Engineer: The target is ribosome-binding factor A from Chloroflexota, possibly one domain of it.
Target sequence: MDDLRFLKVNSLIKQELSNIIENEISDPRVNTIVTIQKIKSSKDFSVIKIYVSLLCDDNEVKSVYKGLKSSEGYVRKLLQLAIKNIRFGKLSFQIDSTPKNVLGVSKLLDSINN
Starting nanobody: QVQLQQSGGGLVQAGGSLRLSCAASGRPLNNYIVGWFRQAPGKEREFVGGIRWSSGRTTYADSVRGRFTISRDDAKATVYLQMNSLKPEDTAVYYCATEGADAALSPSNWNGIWGQGTQVTVSS

The two are predicted to dock like this:
């Protein structure tokens, strides 16, 4: 797949995932506004990392994240139905990292990524 | 680039109501999130509530759920925070914020685009 097509496919994936996450996740722990900040995918789309931010209190982040992780398979299924000409592998939700000079976010990332 | 101008606020007795405004300019708010945060003296900034502009979907912190309501006015590009049944513990500087191009919006992420803040004081 050439670089231009790869970029276009990643843009489409981000668009479709944003819609799926906003409208189709039913896990009650995912009870907040979730925004995709960026997507990193392998060239063959066997691994897709979805970096999200969560608009909630810090004490709710772990619960919301667990709900997102449990929904990865369902979200992948819906993405595959939306984009039929590409075979997708594993989707993985990640909390978006920020510059290390953002003290509060650094502490939160430590508690999640352990 | 979006810019946020806050208005409203002031002094109110416990049990009273106030409405804060957060007017956006520069470009349309389509697909933007607007969050409300507050910081009381000597305390960390905390999340109050937020809205996704495109869908109108809202979320609230437990401490304000049922008392505060977030709404929008498309024509004025403005988000409102309606605060009812105010308590002295609601006394704080209130901020609205939206995500910038390079930053996530959360209580622990201060790289977004923030309004200037407005004081709300609730007397007993």
């Amino acid at each position: 797949m050439d670089d231009l097509r790869f970029l276009k496919v990643n843009s489409l994936i981000k668009q479709e995932l944003s819609n799926i996450i906003e409208n189709e996740i039913s896990d009650p722990r995912v009870n907040t506004i979730v925004t995709i900040q960026k997507i990193k995918s392998s060239k063959d789309f066997s691994v897709i990392k979805i970096y999200v931010s969560l608009l909630c209190d810090d004490n709710e982040v772990k619960s919301v994240y667990k709900g997102l992780k449990s929904s990865e398979g369902y979200v992948r299924k819906l993405l595959q139905l939306a984009i039929k000409n590409i075979r997708f592998g594993k989707l993985s939700f990640q909390i978006d990292s920020t510059p290390k000079n953002v003290l509060g976010v650094s502490k939160l990332l430590d508690s999640i990524n352990n | 680039q979006v810019q946020l101008q806050q208005s409203g606020g002031g002094l109110v007795q416990a049990g009273g109501s106030l409405r804060l405004s957060c007017a956006a300019s520069g470009r349309p708010l389509n697909n933007y999130i607007v969050g409300w945060f507050r910081q009381a003296p000597g305390k960390e900034r905390e999340f109050v509530g937020g809205i996704r502009w495109s869908s109108g979907r809202t979320t609230y912190a437990d401490s304000v759920r049922g008392r505060f309501t977030i709404s929008r006015d498309d024509a004025k590009a403005t988000v409102y925070l309606q605060m009812n049944s105010l308590k002295p513990e609601d006394t704080a500087v209130y901020y609205c914020a939206t995500e910038g191009a390079d930053a996530a919006l959360s209580p622990s992420n201060w790289n977004g685009i923030w309004g200037q803040g407005t004081q709300v004081t609730v007397s007993s």
Every structure and every binding effect discussed here is a computational prediction, not a measurement.

Engineer: If Ile33Val were adopted, would it be worth keeping for binding purposes?

Analyst: Yes, binding is predicted to improve with it. Position 33, counting straight along the chain, is in the binder's CDR1. Ile33 rests against the target's own Ile33, and Val33 does the same. The pose shifts, and the binder's Arg52 no longer lies against target Glu22. Val is slightly smaller but just as greasy, so a better fit is plausible, though the contacts don't prove it. Val33 joins the template.

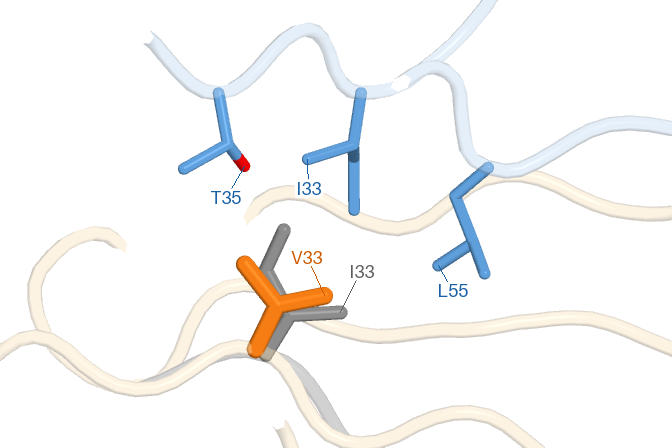
Close-up of Ile33Val, with the old side chain in gray, the new one in orange, and target residues Ile33, Thr35 and Leu55 in blue. Only one of the repeated predictions is pictured each time, with dashes for its possible hydrogen bonds; the text follows the consensus of the predictions, so the two can differ.

Engineer: If I introduce Ser108Ala, does predicted binding go down?

Analyst: Yes, it is predicted to drop. Residue 108 is in CDR3 and has no lasting contact with the target, either as Ser or as Ala. The pose shifts, but nothing in the contacts accounts for the loss. The template keeps Ser108.

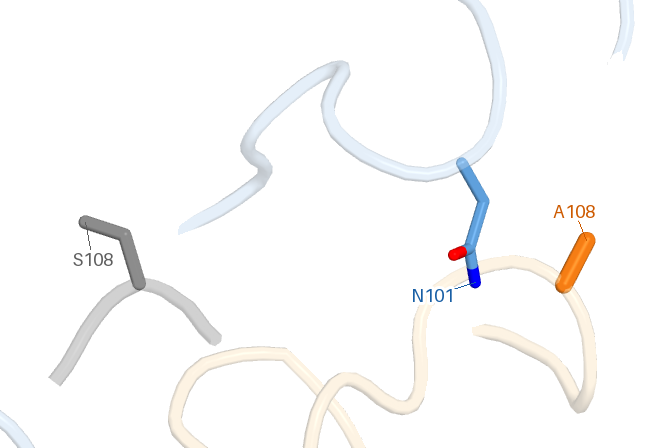
Close-up of Ser108Ala, with the old binder laid onto the new pose and target residue Asn101 drawn.

Engineer: Is the Arg57Phe mutant likely to gain or lose affinity for the target?

Analyst: Likely to lose it, and the predicted loss is large. In the template, Arg57 in CDR2 forms a salt bridge with target Glu22, lies against it, and hydrogen-bonds to its backbone through the side chain. The placement of Phe57 is too uncertain to read any contacts. Phe has no charge to offer Glu22, which probably matters here. Arg57 stays.

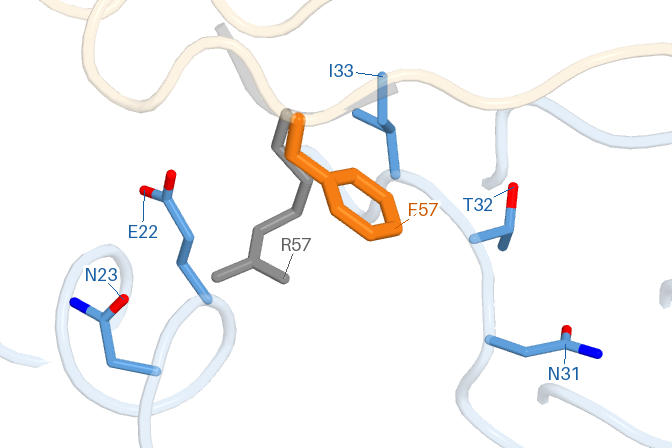
Close-up of Arg57Phe, with target residues Glu22, Asn23, Asn31, Thr32 and Ile33 drawn.

Engineer: Is the mutant with Ser55Gln and Ser108Thr predicted to be an improvement on the template?

Analyst: No, it is predicted to be a step backward. Ser55, in CDR2, hydrogen-bonds to target Glu22. Gln55 rests against Glu22 instead, with no hydrogen bond seen. At 108, Thr finds no lasting partner, just like Ser. The pose also moves. Losing the hydrogen bond may contribute, but the two changes came together, so neither can be blamed. The template is unchanged.

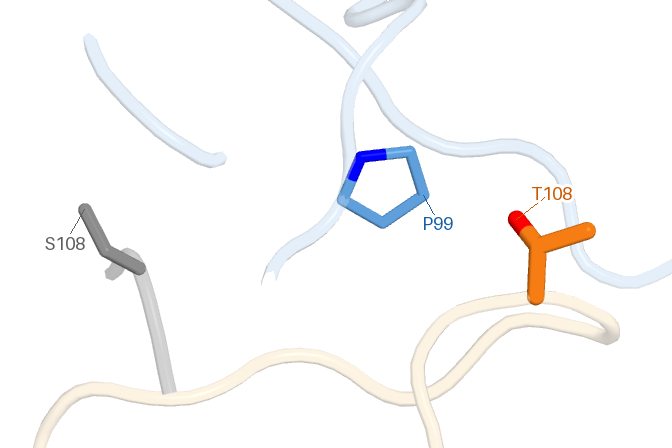
Close-up of Ser108Thr, with the old binder laid onto the new pose and target residue Pro99 drawn.

Engineer: Which way is binding predicted to move with Arg57Lys and Pro107Asp?

Analyst: Downward: binding is predicted to deteriorate. Arg57 has its salt bridge, packing and hydrogen bond at target Glu22, while Pro107 in CDR3 lies against target Lys38. Neither new side chain is placed reliably. Lys57 keeps the positive charge, so charge alone does not seem to secure this pair, but the mutant can't show which change does the harm. Both are dropped.

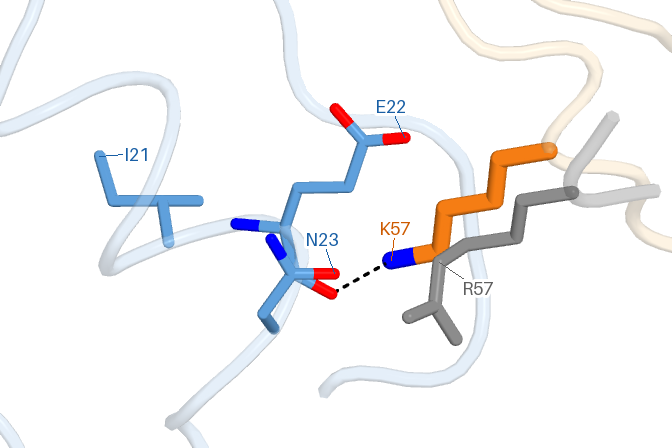
Close-up of Arg57Lys, with target residues Ile21, Glu22 and Asn23 drawn.

Engineer: Do Arg57Lys and Thr59Arg together reduce the binder's predicted affinity?

Analyst: Yes, affinity is predicted to decrease. Besides the Arg57 contacts at Glu22, this mutant alters Thr59 in CDR2, whose side chain hydrogen-bonds to the backbone of target Asn31 and which sits against target Thr32 and Ile33. The model is unsure where Lys57 and Arg59 go. A large charged side chain is probably a poor match for greasy Ile33, but the effects of the two changes can't be separated. The template stands.

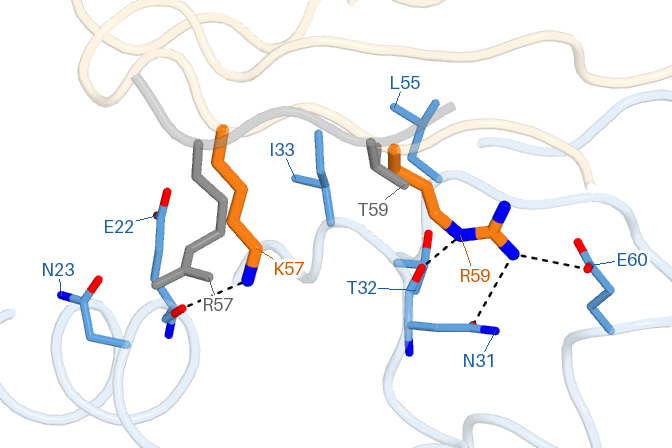
Close-up of Thr59Arg and Arg57Lys, with target residues Glu22, Asn23, Asn31, Thr32, Ile33, Leu55 and Glu60 drawn.

Engineer: If Ser55Glu and Pro107Gln were adopted, would they be worth keeping?

Analyst: No, binding is predicted to decline sharply. Ser55 gives up its hydrogen bond to target Glu22, and Pro107 its contact with target Lys38; neither replacement settles into a dependable position. Glu55 is bulkier than Ser and carries the same charge as Glu22, so crowding or repulsion is plausible. The share due to Pro107Gln is unknown. Neither change is kept.

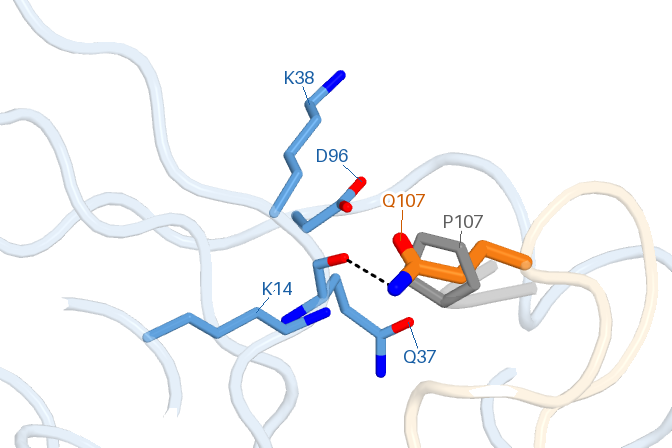
Close-up of Pro107Gln, with target residues Lys14, Gln37, Lys38 and Asp96 drawn.

Engineer: If I introduce Ile51Arg and Asn111Gly, does predicted binding go down?

Analyst: Yes, a drop is predicted. Ile51, in CDR2, only grazes target Ile33, and Asn111, in CDR3, has no lasting contact. Both new residues are modelled without confidence. Putting a charge near Ile33 may be unfavorable, but the pairing leaves that unproven. The template keeps Ile51 and Asn111.

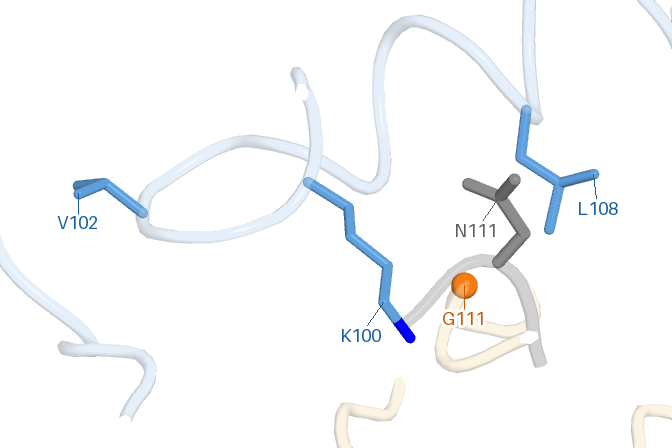
Close-up of Asn111Gly, with target residues Lys100, Val102 and Leu108 drawn.

Engineer: Is the mutant with Arg52Pro and Glu99Lys likely to gain or lose affinity?

Analyst: Likely to lose it, with a large predicted fall. Arg52, in CDR2, is busy: it makes a salt bridge with target Glu22, packs against Ile33, and hydrogen-bonds to Thr35 and to the backbone of Val34. Glu99, in CDR3, hydrogen-bonds to target Gln37 and Ser53. Neither Pro52 nor Lys99 can be placed with confidence. Pro has no charge or polar group in its side chain to replace what Arg52 does, a likely cost, though Glu99Lys may add its own. Both are rejected.

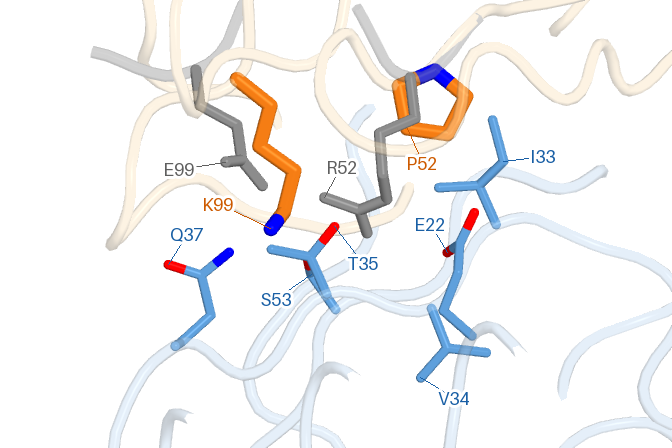
Close-up of Arg52Pro and Glu99Lys, with the mutant laid onto the earlier design's pose and target residues Glu22, Ile33, Val34, Thr35, Gln37 and Ser53 drawn.

Engineer: Is the mutant with Val34Ile and Asn111Asp predicted to be an improvement on the template?

Analyst: No, it is predicted to be a step backward. Residue 34, in CDR1, makes only marginal contact with target Leu55, as Val or as Ile. Residue 111 has no steady partner before or after. The pose shifts and the binder's Val33 even gains contact with Leu55, so the contacts don't explain the loss. The template carries on unchanged.

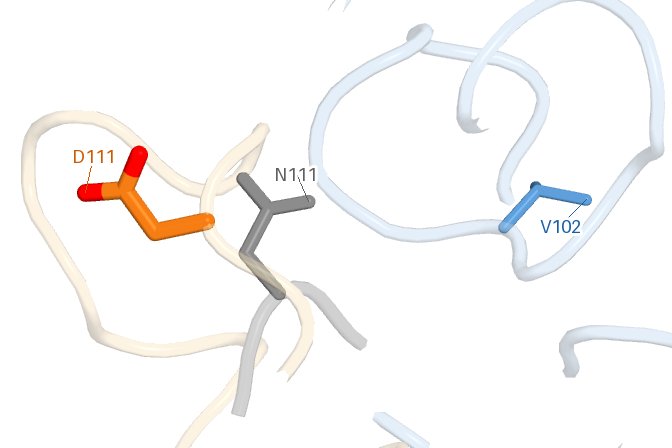
Close-up of Asn111Asp, with target residue Val102 drawn.

Engineer: Which way is binding predicted to move with Arg52Tyr, Asp102Phe and Ala104Lys?

Analyst: Upward: binding is predicted to improve greatly. Tyr52 gives up Arg52's salt bridge and its hydrogen bond to Thr35, but still lies against target Ile33, now touches Glu22 too, and keeps the side-chain hydrogen bond to the backbone of Val34. In CDR3, Asp102 had no steady contact; Phe102 rests on target Leu55, and its backbone hydrogen-bonds to Ser97. Ala104 barely met Lys14 and Gln37; Lys104 lies along Asp96, with a backbone hydrogen bond to it.

The pose shifts as well. Val33 reaches target Thr35, while Phe37 and Arg45 in the framework reach Leu103. In exchange, Phe47 leaves Asp57 and Glu99 loses its hydrogen bond to Gln37. Greasy Phe on Leu55 and positive Lys beside negative Asp96 are sensible matches, but the three changes share the credit. All three enter the template.

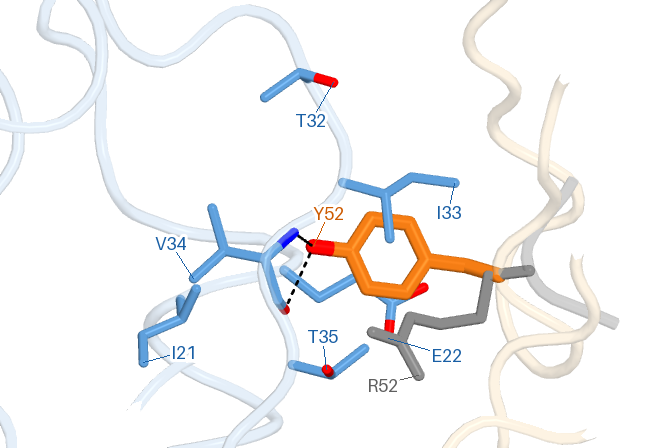
Close-up of Arg52Tyr, with target residues Ile21, Glu22, Thr32, Ile33, Val34 and Thr35 drawn.

Engineer: Do Gly50Asp, Tyr52His and Thr59Ala together reduce the predicted affinity?

Analyst: Yes, affinity is predicted to decrease, and by a lot. All three are in CDR2. Gly50 just brushes target Ile33; Tyr52 sits on Ile33 and Glu22 and hydrogen-bonds to the backbone of Val34; Thr59 packs on Ile33 and hydrogen-bonds to Thr32. None of the replacements has a trustworthy position. Asp50 would put a charge near greasy Ile33, one plausible cause among three changes. The template keeps Gly50, Tyr52 and Thr59.

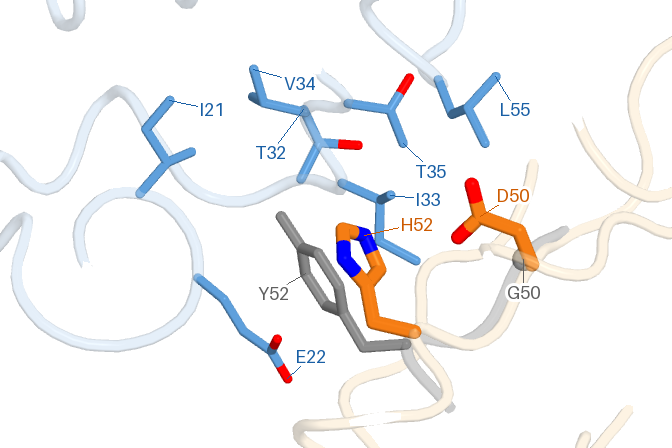
Close-up of Tyr52His and Gly50Asp, with the mutant laid onto the earlier design's pose and target residues Ile21, Glu22, Thr32, Ile33, Val34, Thr35 and Leu55 drawn.

Engineer: If Val33Ile were adopted, would it be worth keeping for binding purposes?

Analyst: No, binding is predicted to decline sharply. This restores the starting residue in CDR1, now in a different setting. Val33 lies against target Ile33 and Thr35, whereas the restored Ile has no reliable placement. Ile is slightly larger, so crowding is a reasonable guess. As a single change, it points directly at this position. Val33 stays.

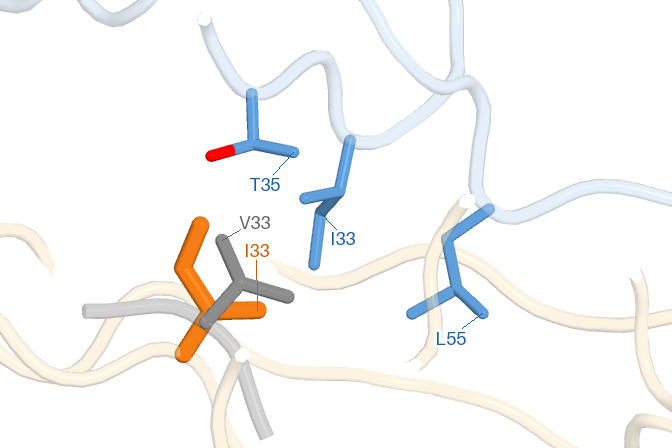
Close-up of Val33Ile, with target residues Ile33, Thr35 and Leu55 drawn.

Engineer: If I introduce Gly100Asn, Phe102Gln and Ala103Gly, does predicted binding go down?

Analyst: Yes, a large drop is predicted. These are CDR3 positions. Gly100 touches target Gln37 lightly, Ala103 packs against Gln37, and Phe102 covers Leu55 while its backbone hydrogen-bonds to Ser97. After the changes, none of the three holds a steady contact. The pose shifts, Phe47 loses Pro99, and the backbone hydrogen bonds from Glu99 to Gln37 and from Lys104 to Asp96 vanish. Polar Gln is probably a weak substitute for Phe on Leu55, but the blame is shared. The template is unchanged.

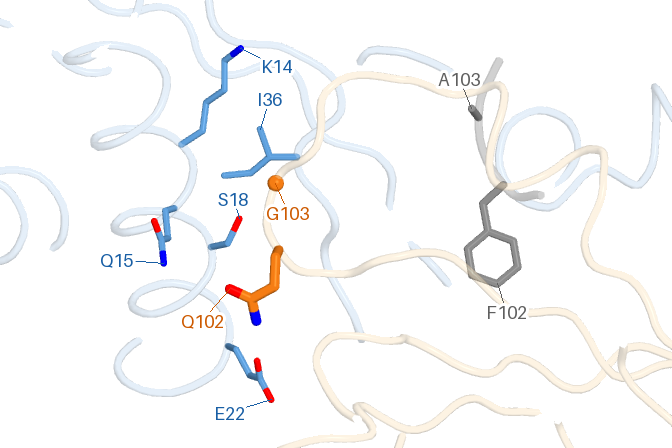
Close-up of Phe102Gln and Ala103Gly, with the old binder laid onto the new pose and target residues Lys14, Gln15, Ser18, Glu22 and Ile36 drawn.

Engineer: Is the Ser55Lys mutant likely to gain or lose affinity for the target?

Analyst: Likely to lose it, and by a large predicted margin. Ser55 hydrogen-bonds to target Glu22 through both its side chain and its backbone, while Lys55 can't be positioned confidently. Opposite charges should attract, so charge is not the obstacle. Lys, like the Gln and Glu tried earlier, is much larger than Ser, which suggests limited room. Ser55 is retained.

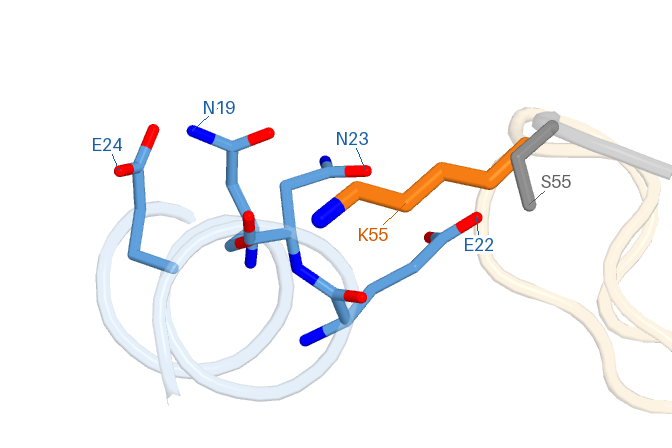
Close-up of Ser55Lys, with the mutant laid onto the earlier design's pose and target residues Asn19, Glu22, Asn23 and Glu24 drawn.

Engineer: Is the mutant with Phe102Thr and Lys104Thr predicted to be an improvement on the template?

Analyst: No, it is predicted to be a long step backward. Phe102 loses Leu55 and its backbone bond to Ser97; Lys104 loses its packing and backbone bond at Asp96. Neither Thr finds a lasting contact. The pose moves, and Arg45 on Leu103, Phe47 on Pro99 and the Glu99 backbone bond to Gln37 all go too. Thr has neither the greasy bulk of Phe nor the charge of Lys, a likely reason, though the two losses can't be weighed separately. Phe102 and Lys104 stay.

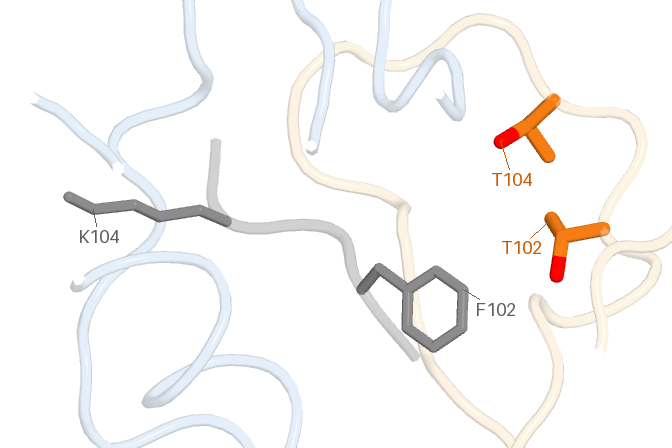
Close-up of Phe102Thr and Lys104Thr, with the old binder laid onto the new pose and no target residue close enough to be drawn.

Engineer: Which way is binding predicted to move with Tyr32Arg and Thr59Ala?

Analyst: Upward: binding is predicted to improve. Tyr32, in CDR1, had no steady contact; Arg32 rests on target Ser18 and forms a salt bridge with Glu22. Ala59 gives up Thr59's hydrogen bond to Thr32 but packs on both Thr32 and Ile33. Elsewhere, Ser55 now also lies against Glu22 and the Phe102 backbone adds a hydrogen bond to Ser53, while Phe37 and Trp114 lose Leu103 and Ser54 loses its hydrogen bond to Glu22. The new charge pairing is a plausible benefit, but the changes came as a pair. Both enter the template.

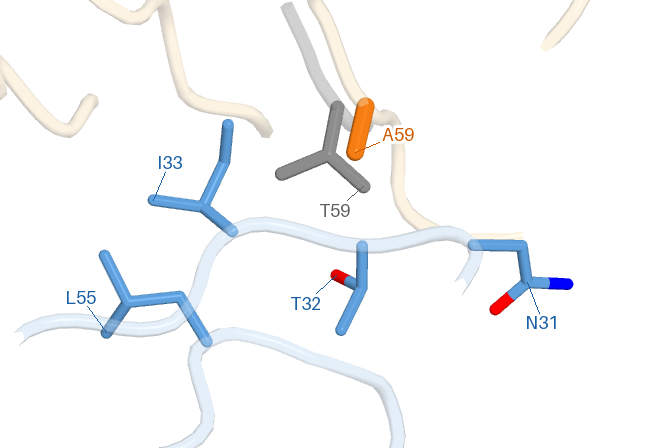
Close-up of Thr59Ala, with target residues Asn31, Thr32, Ile33 and Leu55 drawn.

Engineer: Do Gly50Pro, Tyr52Ala and Phe102Trp together reduce the predicted affinity?

Analyst: Yes, affinity is predicted to decrease greatly. Gly50 grazes target Ile33, Tyr52 holds Ile33, Glu22 and the Val34 backbone, and Phe102 covers Leu55 with backbone hydrogen bonds to Ser53 and Ser97. No replacement is placed convincingly. Ala52 lacks both the ring and the polar group of Tyr, a probable cost, but the other two changes may matter as much. The template is kept.

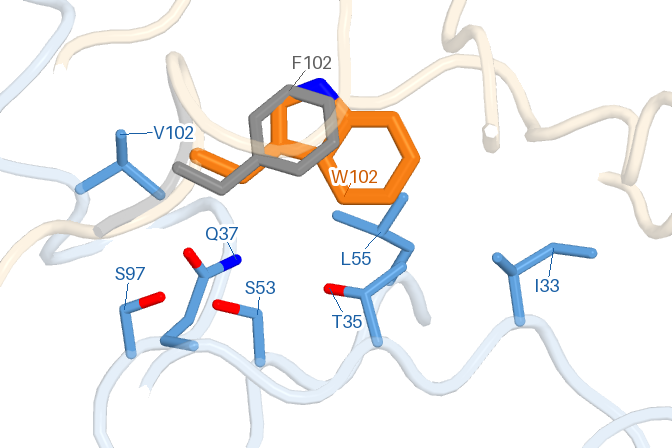
Close-up of Phe102Trp, with the mutant laid onto the earlier design's pose and target residues Ile33, Thr35, Gln37, Ser53, Leu55, Ser97 and Val102 drawn.

Engineer: Which design is best overall?

Analyst: The template as it now stands, with Tyr32Arg, Ile33Val, Arg52Tyr, Thr59Ala, Asp102Phe and Ala104Lys. It is predicted to bind far better than the start, through a confidently modelled interface.
Final design: QVQLQQSGGGLVQAGGSLRLSCAASGRPLNNRVVGWFRQAPGKEREFVGGIYWSSGRTAYADSVRGRFTISRDDAKATVYLQMNSLKPEDTAVYYCATEGAFAKLSPSNWNGIWGQGTQVTVSS

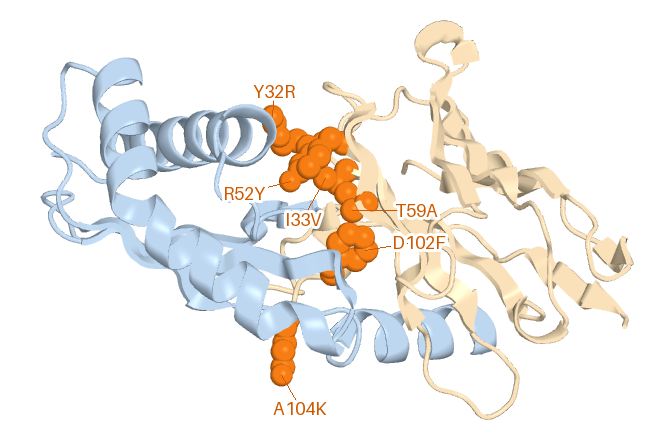
The whole final complex, with the target in pale blue, the binder in pale orange, and the side chains that differ from the start as orange spheres.

Engineer: What does this target want from a binder?

Analyst: The predictions favor a snug, mostly greasy surface over target Ile33 and Leu55, edged with well-placed polar and charged groups. Val33 has the firmest support, since single changes at that position favor it over Ile both times. Near Ile33, they favor Tyr at 52 and something small at 59, where Ala appears in both a losing and a winning mutant. Gly50 is best left alone, though its replacements were only tried in company.

Around Glu22, keep Ser55 small: Lys fails by itself, and Gln and Glu fail in combinations. Keep Arg57 too: Phe fails alone and Lys fails in pairs, and in the final model the Arg side chain hydrogen-bonds to the backbone of Thr32. Arg32 adds a salt bridge to Glu22, its benefit not separated from that of Ala59.

In CDR3, the predictions favor a greasy aromatic Phe102 on Leu55 and a positive Lys104 beside Asp96, both judged only in combinations. Avoid charge against Ile33, bulk at 55, and small or polar stand-ins for Phe102. Leave Ser108 as it is, even though the contacts don't say why.